Biochemist: The surface this binder covers is a mostly helical patch, with hydrophobic side chains amid charged ones, on a nuclear transport factor 2 family protein from Pseudomonadota.

The target sequence, possibly one domain of the protein, is: MRAAVRDIFDAYAKQDFGRVAARIDDDIQWVIYGPRQVFPFTGPRAGKRAVLDALAMIAKDYMIESHIPKIMVVDGDRAAVLSEVIVRQRTSNRALNFRIANFLRLRNGKIVEFEEFVDTFDVTEQALGRWINLN

The starting design, a minibinder of 63 residues, is: SSVSSSMAGLSAENREIAEFLEKILDLFEERQRENSSSGGSRSEADREFERNLESQIEDYLNQ

Modelled complex:
Amino acid sequence: MRAAVRDIFDAYAKQDFGRVAARIDDDIQWVIYGPRQVFPFTGPRAGKRAVLDALAMIAKDYMIESHIPKIMVVDGDRAAVLSEVIVRQRTSNRALNFRIANFLRLRNGKIVEFEEFVDTFDVTEQALGRWINLN
Amino acid sequence: SSVSSSMAGLSAENREIAEFLEKILDLFEERQRENSSSGGSRSEADREFERNLESQIEDYLNQ
Repeated sequence: MRAAVRDIFDAYAKQDFGRVAARIDDDIQWVIYGPRQVFPFTGPRAGKRAVLDALAMIAKDYMIESHIPKIMVVDGDRAAVLSEVIVRQRTSNRALNFRIANFLRLRNGKIVEFEEFVDTFDVTEQALGRWINLN
Repeated sequence: SSVSSSMAGLSAENREIAEFLEKILDLFEERQRENSSSGGSRSEADREFERNLESQIEDYLNQ
């Protein structure tokens, strides 16, 4: 379990998308939370093909500079991972710096459930390159 | 491309992964054409990404 989770995060950090894809179950339930107008790849997806489409959208626009797991908790077939992440937005050349909380369930070394949380307000401001006026 | 005709002997999973990697490359190259207003430091990091992706595709096509 722990070794499989480390391998998944290592592959993604290295942009080894083939190794990432090999870890995705055909019947995966997946969600990345965020505003779709800013991050079109967010929202719930079911099935490996839909998830691979989301990953391709991410890879197109964001280059991973670092993706470091800081906390990893494994309990049975479930894991929770908190990571420190720096990505470069290709369109603006801005670095976005934030933390990701992931919740995973694995079966036979493949991800069958995946949830991703970020501070969506903060990350949205970073992606837009400006503050959102609350007044 | 010739990549699609080379997939005939691959497992269904390896073919799906190769197609996914090709999709990333296609989208990336389209982005590069849209955003190409000046070169420099970004093009070397993007070249390395492209080479790495091409290498991954080759690995899946060659067994």

How do they meet?

Structural biologist: All the structures and binding outcomes here are computed predictions, not measurements. The binder's second helix lies across target Phe17, Ala21, Leu52, Leu55 and Ala56, while its third helix runs past target residues Gln15 to Gly18. Each round mutates the parent, meaning the best design so far.

Biochemist: What does Leu53Phe do in the binder's third helix?

Structural biologist: It scores far below the parent. Leu53 only grazes target Phe17, whereas the new ring packs against it, and binder Arg31 gains contact with target Lys60. However, binder Phe49 loses its own contact with Phe17, so the larger side chain may displace a useful neighbour.

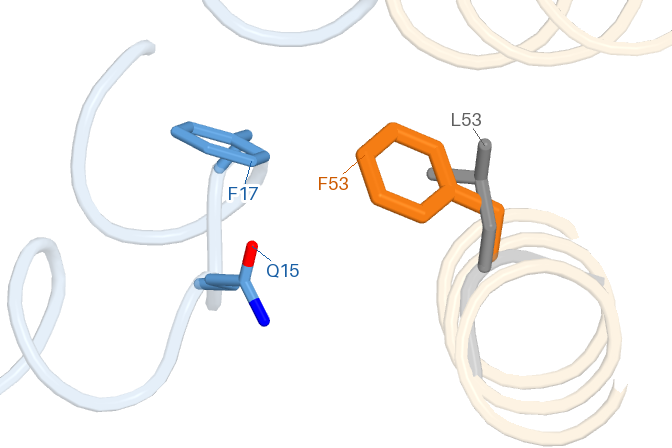
Leu53Phe beside target Gln15 and Phe17, with the old side chain gray, the new one orange and target residues blue. These views use one predicted model apiece and draw its polar contacts as dashes; the description keeps to bonds found in a majority of the models.

Biochemist: And Arg42Met, in the loop between the second and third helices?

Structural biologist: That ranks higher and becomes the parent. Neither arginine nor methionine keeps a stable contact with the target, so the contacts don't explain the gain.

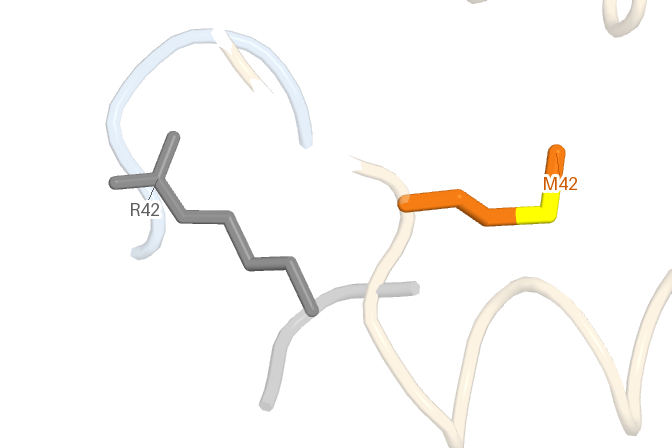
Arg42Met, with the old binder laid onto the new pose and no target residue near enough to draw.

Biochemist: With Met42 carried forward, how does Phe20Asn fare in the second helix?

Structural biologist: The modelled interaction gets much weaker. Binder Phe20 sits among target Phe17, Ala21, Leu52, Leu55 and Ala56, and with asparagine the binder cannot be placed reliably. A small polar amide is probably a poor cover for that hydrophobic surface.

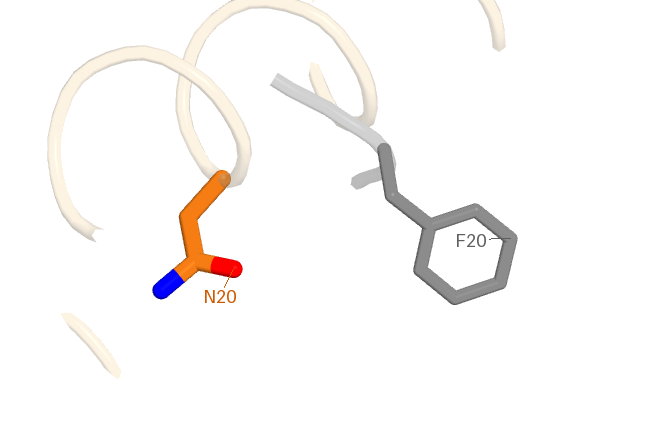
Phe20Asn, with the old binder overlaid on the new pose and no target residue close enough to show.

Biochemist: What about Phe20Val+Leu27Glu, both in that helix?

Structural biologist: The pair ranks far lower. Val20 reaches only target Leu52. Binder Leu27 lies against target Ala56 and Lys60, while Glu27 gives up Ala56 and forms a salt bridge to Lys60. Other contacts go too, including binder Glu13's bridge to target Lys110. Lost hydrophobic coverage is a plausible cause, though the two mutations aren't separated.

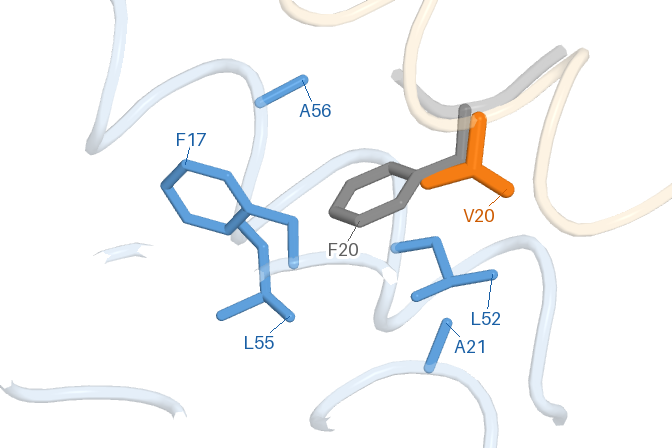
Phe20Val among target Phe17, Ala21, Leu52, Leu55 and Ala56.

Biochemist: How does Arg31Tyr+Asp46Ile turn out?

Structural biologist: It scores far below the parent. Arg31, in the binder's second helix, pairs with target Asp61 and touches Thr91, despite the like charge of target Lys60 nearby. Asp46, in the third helix, pairs with target Arg90. Neither replacement can form a salt bridge, which may be why no dependable pose emerges.

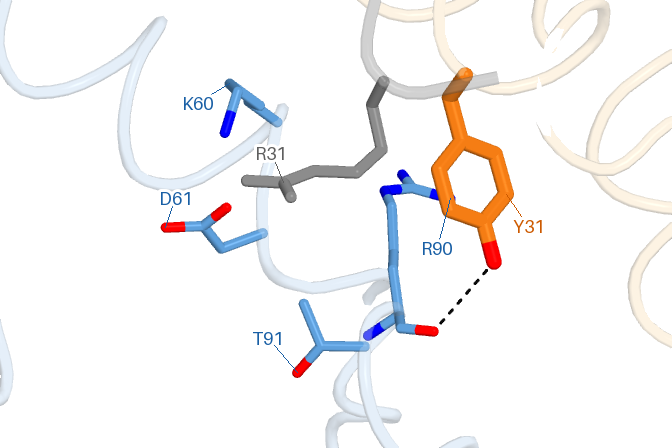
Arg31Tyr with target Lys60, Asp61, Arg90 and Thr91.

Biochemist: And Asp46Arg alone?

Structural biologist: The modelled interaction weakens sharply. A positive side chain replaces the negative partner of target Arg90, and the binder's placement becomes uncertain. I infer that trading attraction for repulsion is costly here.

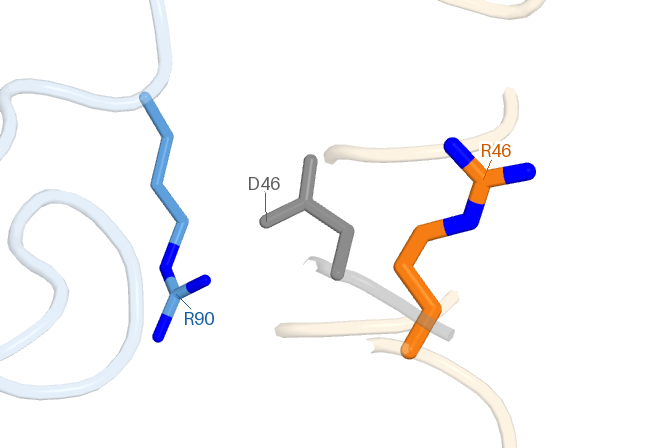
Asp46Arg beside target Arg90.

Biochemist: What happens with Ile24Tyr, in the second helix?

Structural biologist: It ranks much lower. Ile24 rests on target Phe17, Ala56 and Ala59. Tyrosine keeps these and adds packing and a backbone hydrogen bond to target Leu55. Further along, though, binder Glu13, Glu16 and Ile17 lose contact with target Lys48, Leu52 and Ala21, respectively. The bulky ring may shift the helix, so that local gains cost contacts elsewhere.

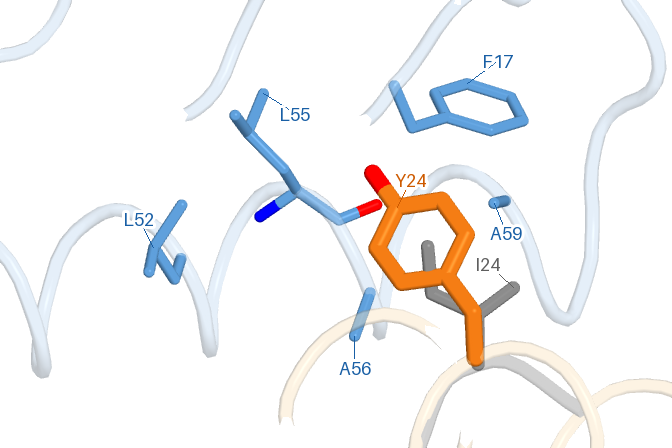
Ile24Tyr among target Phe17, Leu52, Leu55, Ala56 and Ala59.

Biochemist: What does Ala45Pro do in the third helix?

Structural biologist: It scores about level with the parent and isn't kept. Both side chains touch target Met63. Proline often disrupts helices, but this position is near the helix's start, where it tends to be tolerated.

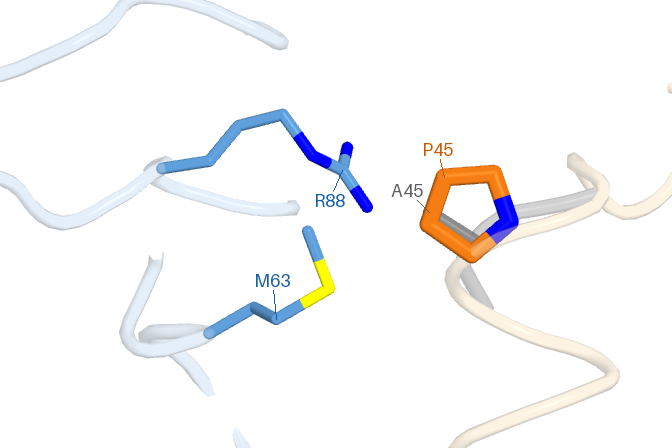
Ala45Pro with target Met63 and Arg88.

Biochemist: How about Leu21Gln, in the second helix?

Structural biologist: The modelled interaction gets far weaker. Leucine packs against target Phe17 and Gly18, which glutamine only brushes, and binder Tyr60 loses its hydrogen bond to the Gly18 backbone. New contacts, including a bridge from binder Asp46 to target Arg88, apparently cannot make up for that. The spot seems to suit a nonpolar side chain.

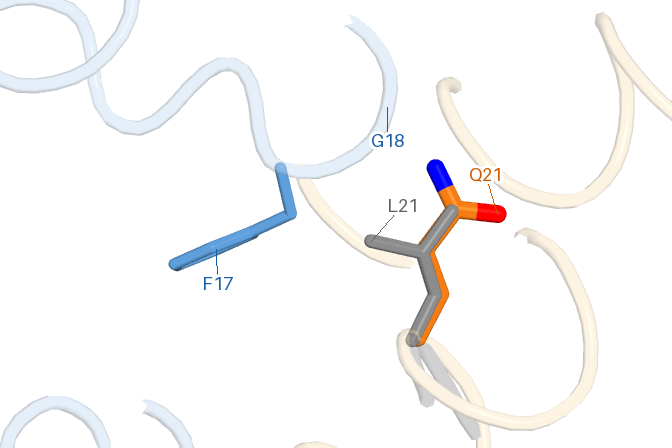
Leu21Gln beside target Phe17 and Gly18.

Biochemist: And Glu16Ala+Ile17Arg, earlier in the same helix?

Structural biologist: Together they rank far lower. In the parent, Glu16 lies along target Lys48 and Leu52 and pairs with Arg49, while Ile17 covers target Gly18, Ala21 and Ala22. The mutant has no trustworthy pose. Alanine offers less packing surface and arginine brings charge to a nonpolar patch, so either could be responsible.

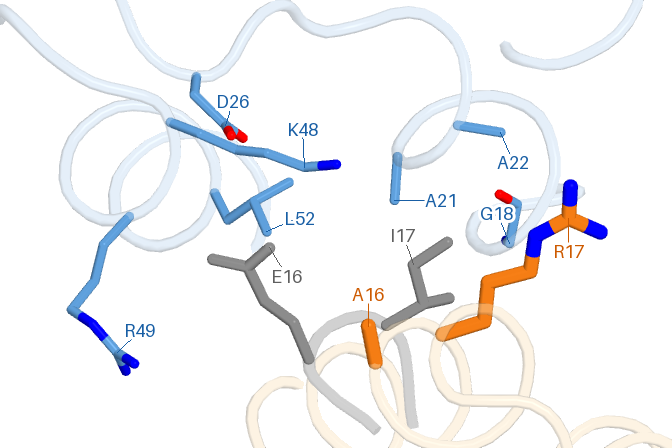
Glu16Ala+Ile17Arg with target Gly18, Ala21, Ala22, Asp26, Lys48, Arg49 and Leu52.

Biochemist: What comes of Glu19Gln, also in that helix?

Structural biologist: The ranking is essentially unchanged, and the parent stays. Binder Glu19 forms a salt bridge with target Arg49, while glutamine makes no lasting contact. That bridge looks dispensable in this parent.

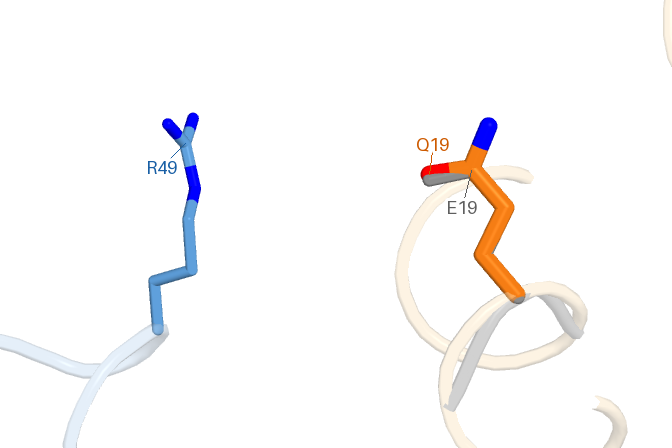
Glu19Gln beside target Arg49.

Biochemist: And Phe28Ile+Arg31Asn, further along?

Structural biologist: They score about the same as the parent and aren't carried forward. Isoleucine packs against target Arg90, as phenylalanine does. Asn31 loses arginine's contacts with target Asp61 and Thr91, but it also removes the like charge near target Lys60, touching that residue and hydrogen bonding to its backbone. The gains and losses may cancel.

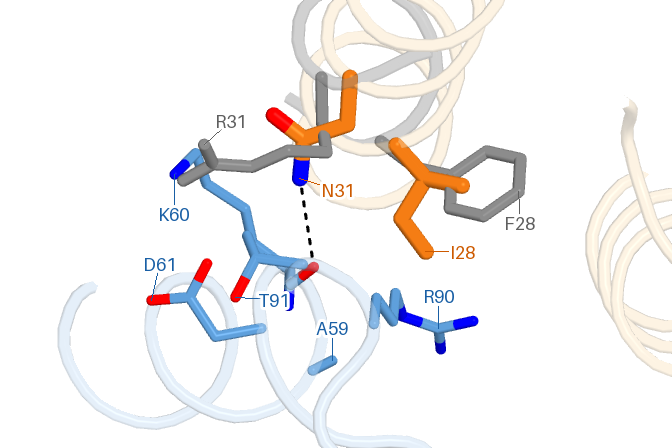
Phe28Ile+Arg31Asn with target Ala59, Lys60, Asp61, Arg90 and Thr91.

Biochemist: Where does Glu16Arg+Leu53Phe rank?

Structural biologist: Far lower than the parent. Arginine would put a positive charge beside target Lys48 and Arg49, where glutamate offers a negative one, but the pose is too uncertain to read new contacts. Leu53Phe, near target Phe17, already does badly alone, so the arginine's share is unknown.

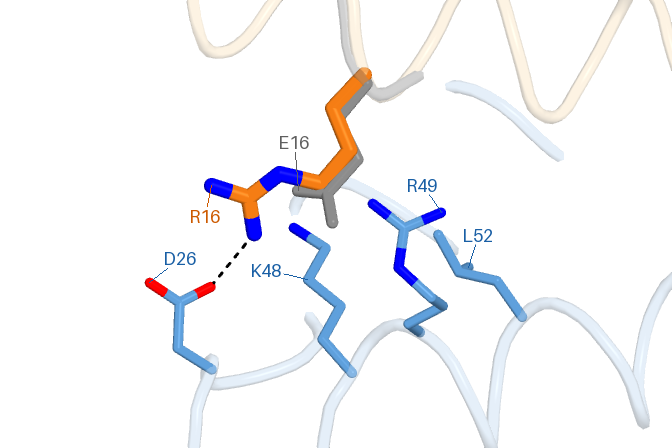
Glu16Arg with target Asp26, Lys48, Arg49 and Leu52.

Biochemist: What does Phe20Asp give?

Structural biologist: A much weaker modelled interaction. The ring that spans the target's hydrophobic patch is gone, and the binder has no reliable placement. Burying a carboxylate there would mean stripping away its water with little in return.

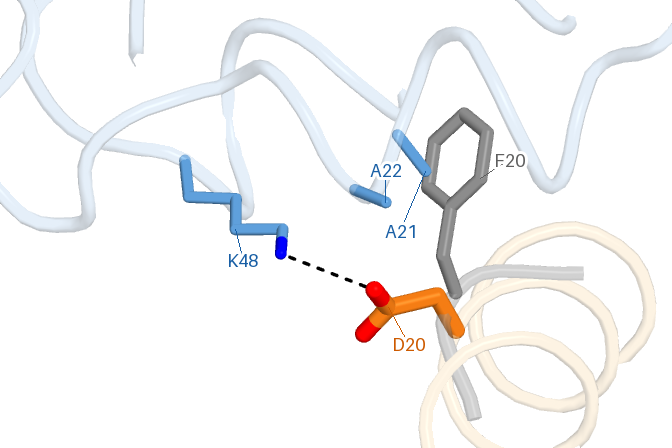
Phe20Asp, with the old binder laid onto the new pose and target Ala21, Ala22 and Lys48 drawn.

Biochemist: And Phe20Ile+Ile24Met?

Structural biologist: That design scores far below the parent. Of the ring's target partners, Ile20 retains only Leu52. Met24 keeps target Phe17 and Ala56 and exchanges Ala59 for Leu55, while binder Glu13 loses its bridges to target Lys48 and Lys110. As with valine, being hydrophobic seems insufficient at position 20, although both rounds include a second mutation.

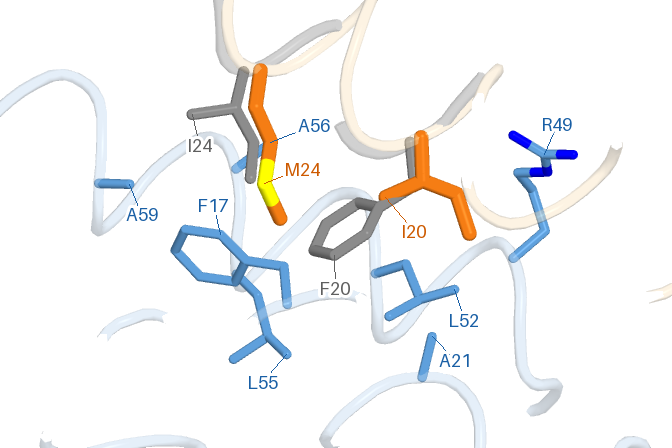
Phe20Ile+Ile24Met among target Phe17, Ala21, Arg49, Leu52, Leu55, Ala56 and Ala59.

Biochemist: How does Glu16Gln+Phe20Tyr compare?

Structural biologist: It ranks much lower. Tyr20 touches the same target residues as phenylalanine, and Gln16 still lies against target Lys48 and Leu52, without the bridge to Arg49. So little changes that the contacts don't settle the cause. The tyrosine hydroxyl may sit poorly in nonpolar surroundings, but this round doesn't isolate it.

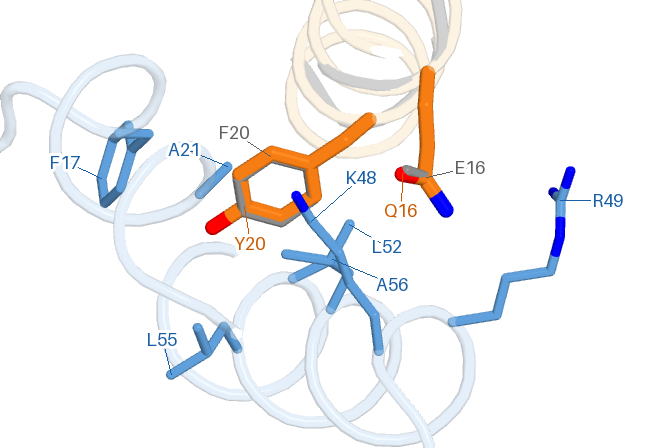
Glu16Gln+Phe20Tyr with target Phe17, Ala21, Lys48, Arg49, Leu52, Leu55 and Ala56.

Biochemist: What about Glu16Leu+Asn35Leu, toward opposite ends of the second helix?

Structural biologist: The modelled interaction gets much stronger, and this becomes the parent. Leu16 gives up the salt bridge to target Arg49 but packs against Lys48, Arg49 and Leu52, and no longer puts a negative charge near target Asp26. Binder Asn35 has no stable partner, whereas Leu35 rests on target Arg90. Binder Arg31 also gains contact with target Lys60, and Ile17 loses target Gly18. Lysine and arginine have long hydrocarbon stems, which may suit the leucines, but neither mutation can take the credit alone.

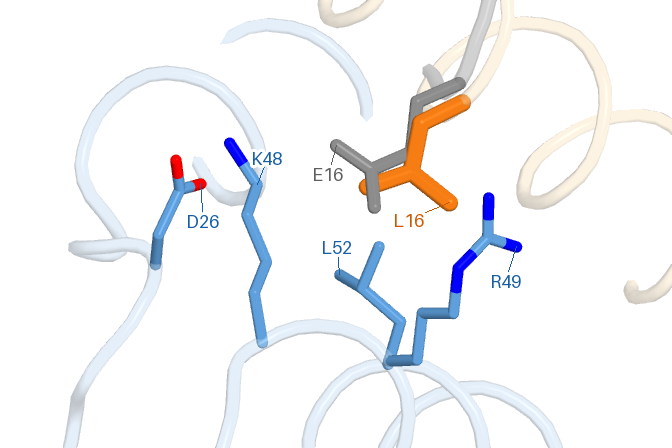
Glu16Leu with target Asp26, Lys48, Arg49 and Leu52.

Biochemist: With both leucines kept, what does Glu19Gln+Gln32Tyr do in that helix?

Structural biologist: It scores far below the new parent. Gln19 only skims target Arg49 where glutamate forms a salt bridge, and Tyr32 loses glutamine's faint contact with target Arg90. Glu19Gln is neutral in the earlier parent, which casts suspicion on the tyrosine, but the bridge could matter more now that binder Glu16 is gone.

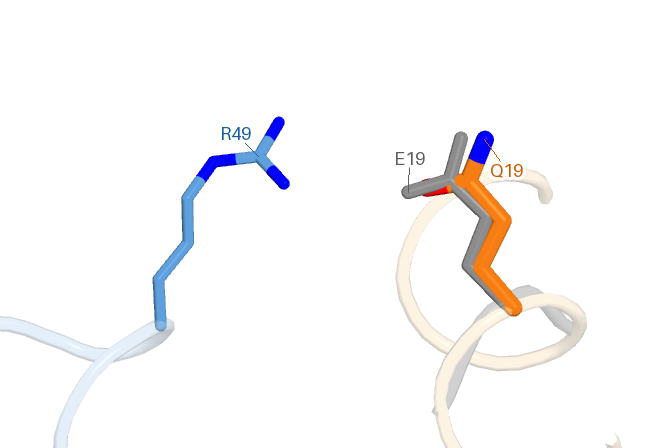
Glu19Gln next to target Arg49.

Biochemist: Which design is best overall?

Structural biologist: The one carrying Glu16Leu+Asn35Leu+Arg42Met. It ranks far higher than the start, and its interface is predicted with confidence.

Its sequence is: SSVSSSMAGLSAENRLIAEFLEKILDLFEERQRELSSSGGSMSEADREFERNLESQIEDYLNQ

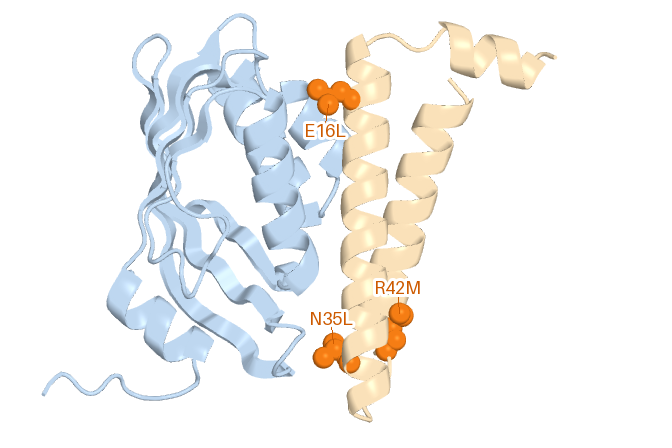
The whole final complex, with the target pale blue, the binder pale orange and side chains that differ from the start as orange spheres.

Biochemist: So what does this target want from a binder?

Structural biologist: The predictions favor a closely fitted hydrophobic face on the second helix. Binder Phe20 spans the patch between target Phe17 and Leu52, flanked by aliphatic Ile17, Leu21, Ile24 and Leu27. Leucines at binder positions 16 and 35, tested only together, are favored against the target's lysine and arginine side chains.

Around that face, the best design keeps salt bridges from binder Glu13 to target Lys48 and Lys110, Glu19 to target Arg49, Lys23 to target Asp53, and Asp46 to target Arg90. On the third helix, Phe49 covers target Phe17, while Asn52, Gln56 and Tyr60 hydrogen bond to the target's backbone, though these positions go untested. Binder Met42 is favored for no evident reason, and there is some latitude at 45, and at 28 and 31 together.

The predictions argue against small or polar replacements for Phe20, a polar residue at 21, aromatic bulk at 24 or 53, and positive charge at 46. They favor added contacts where the central packing stays intact.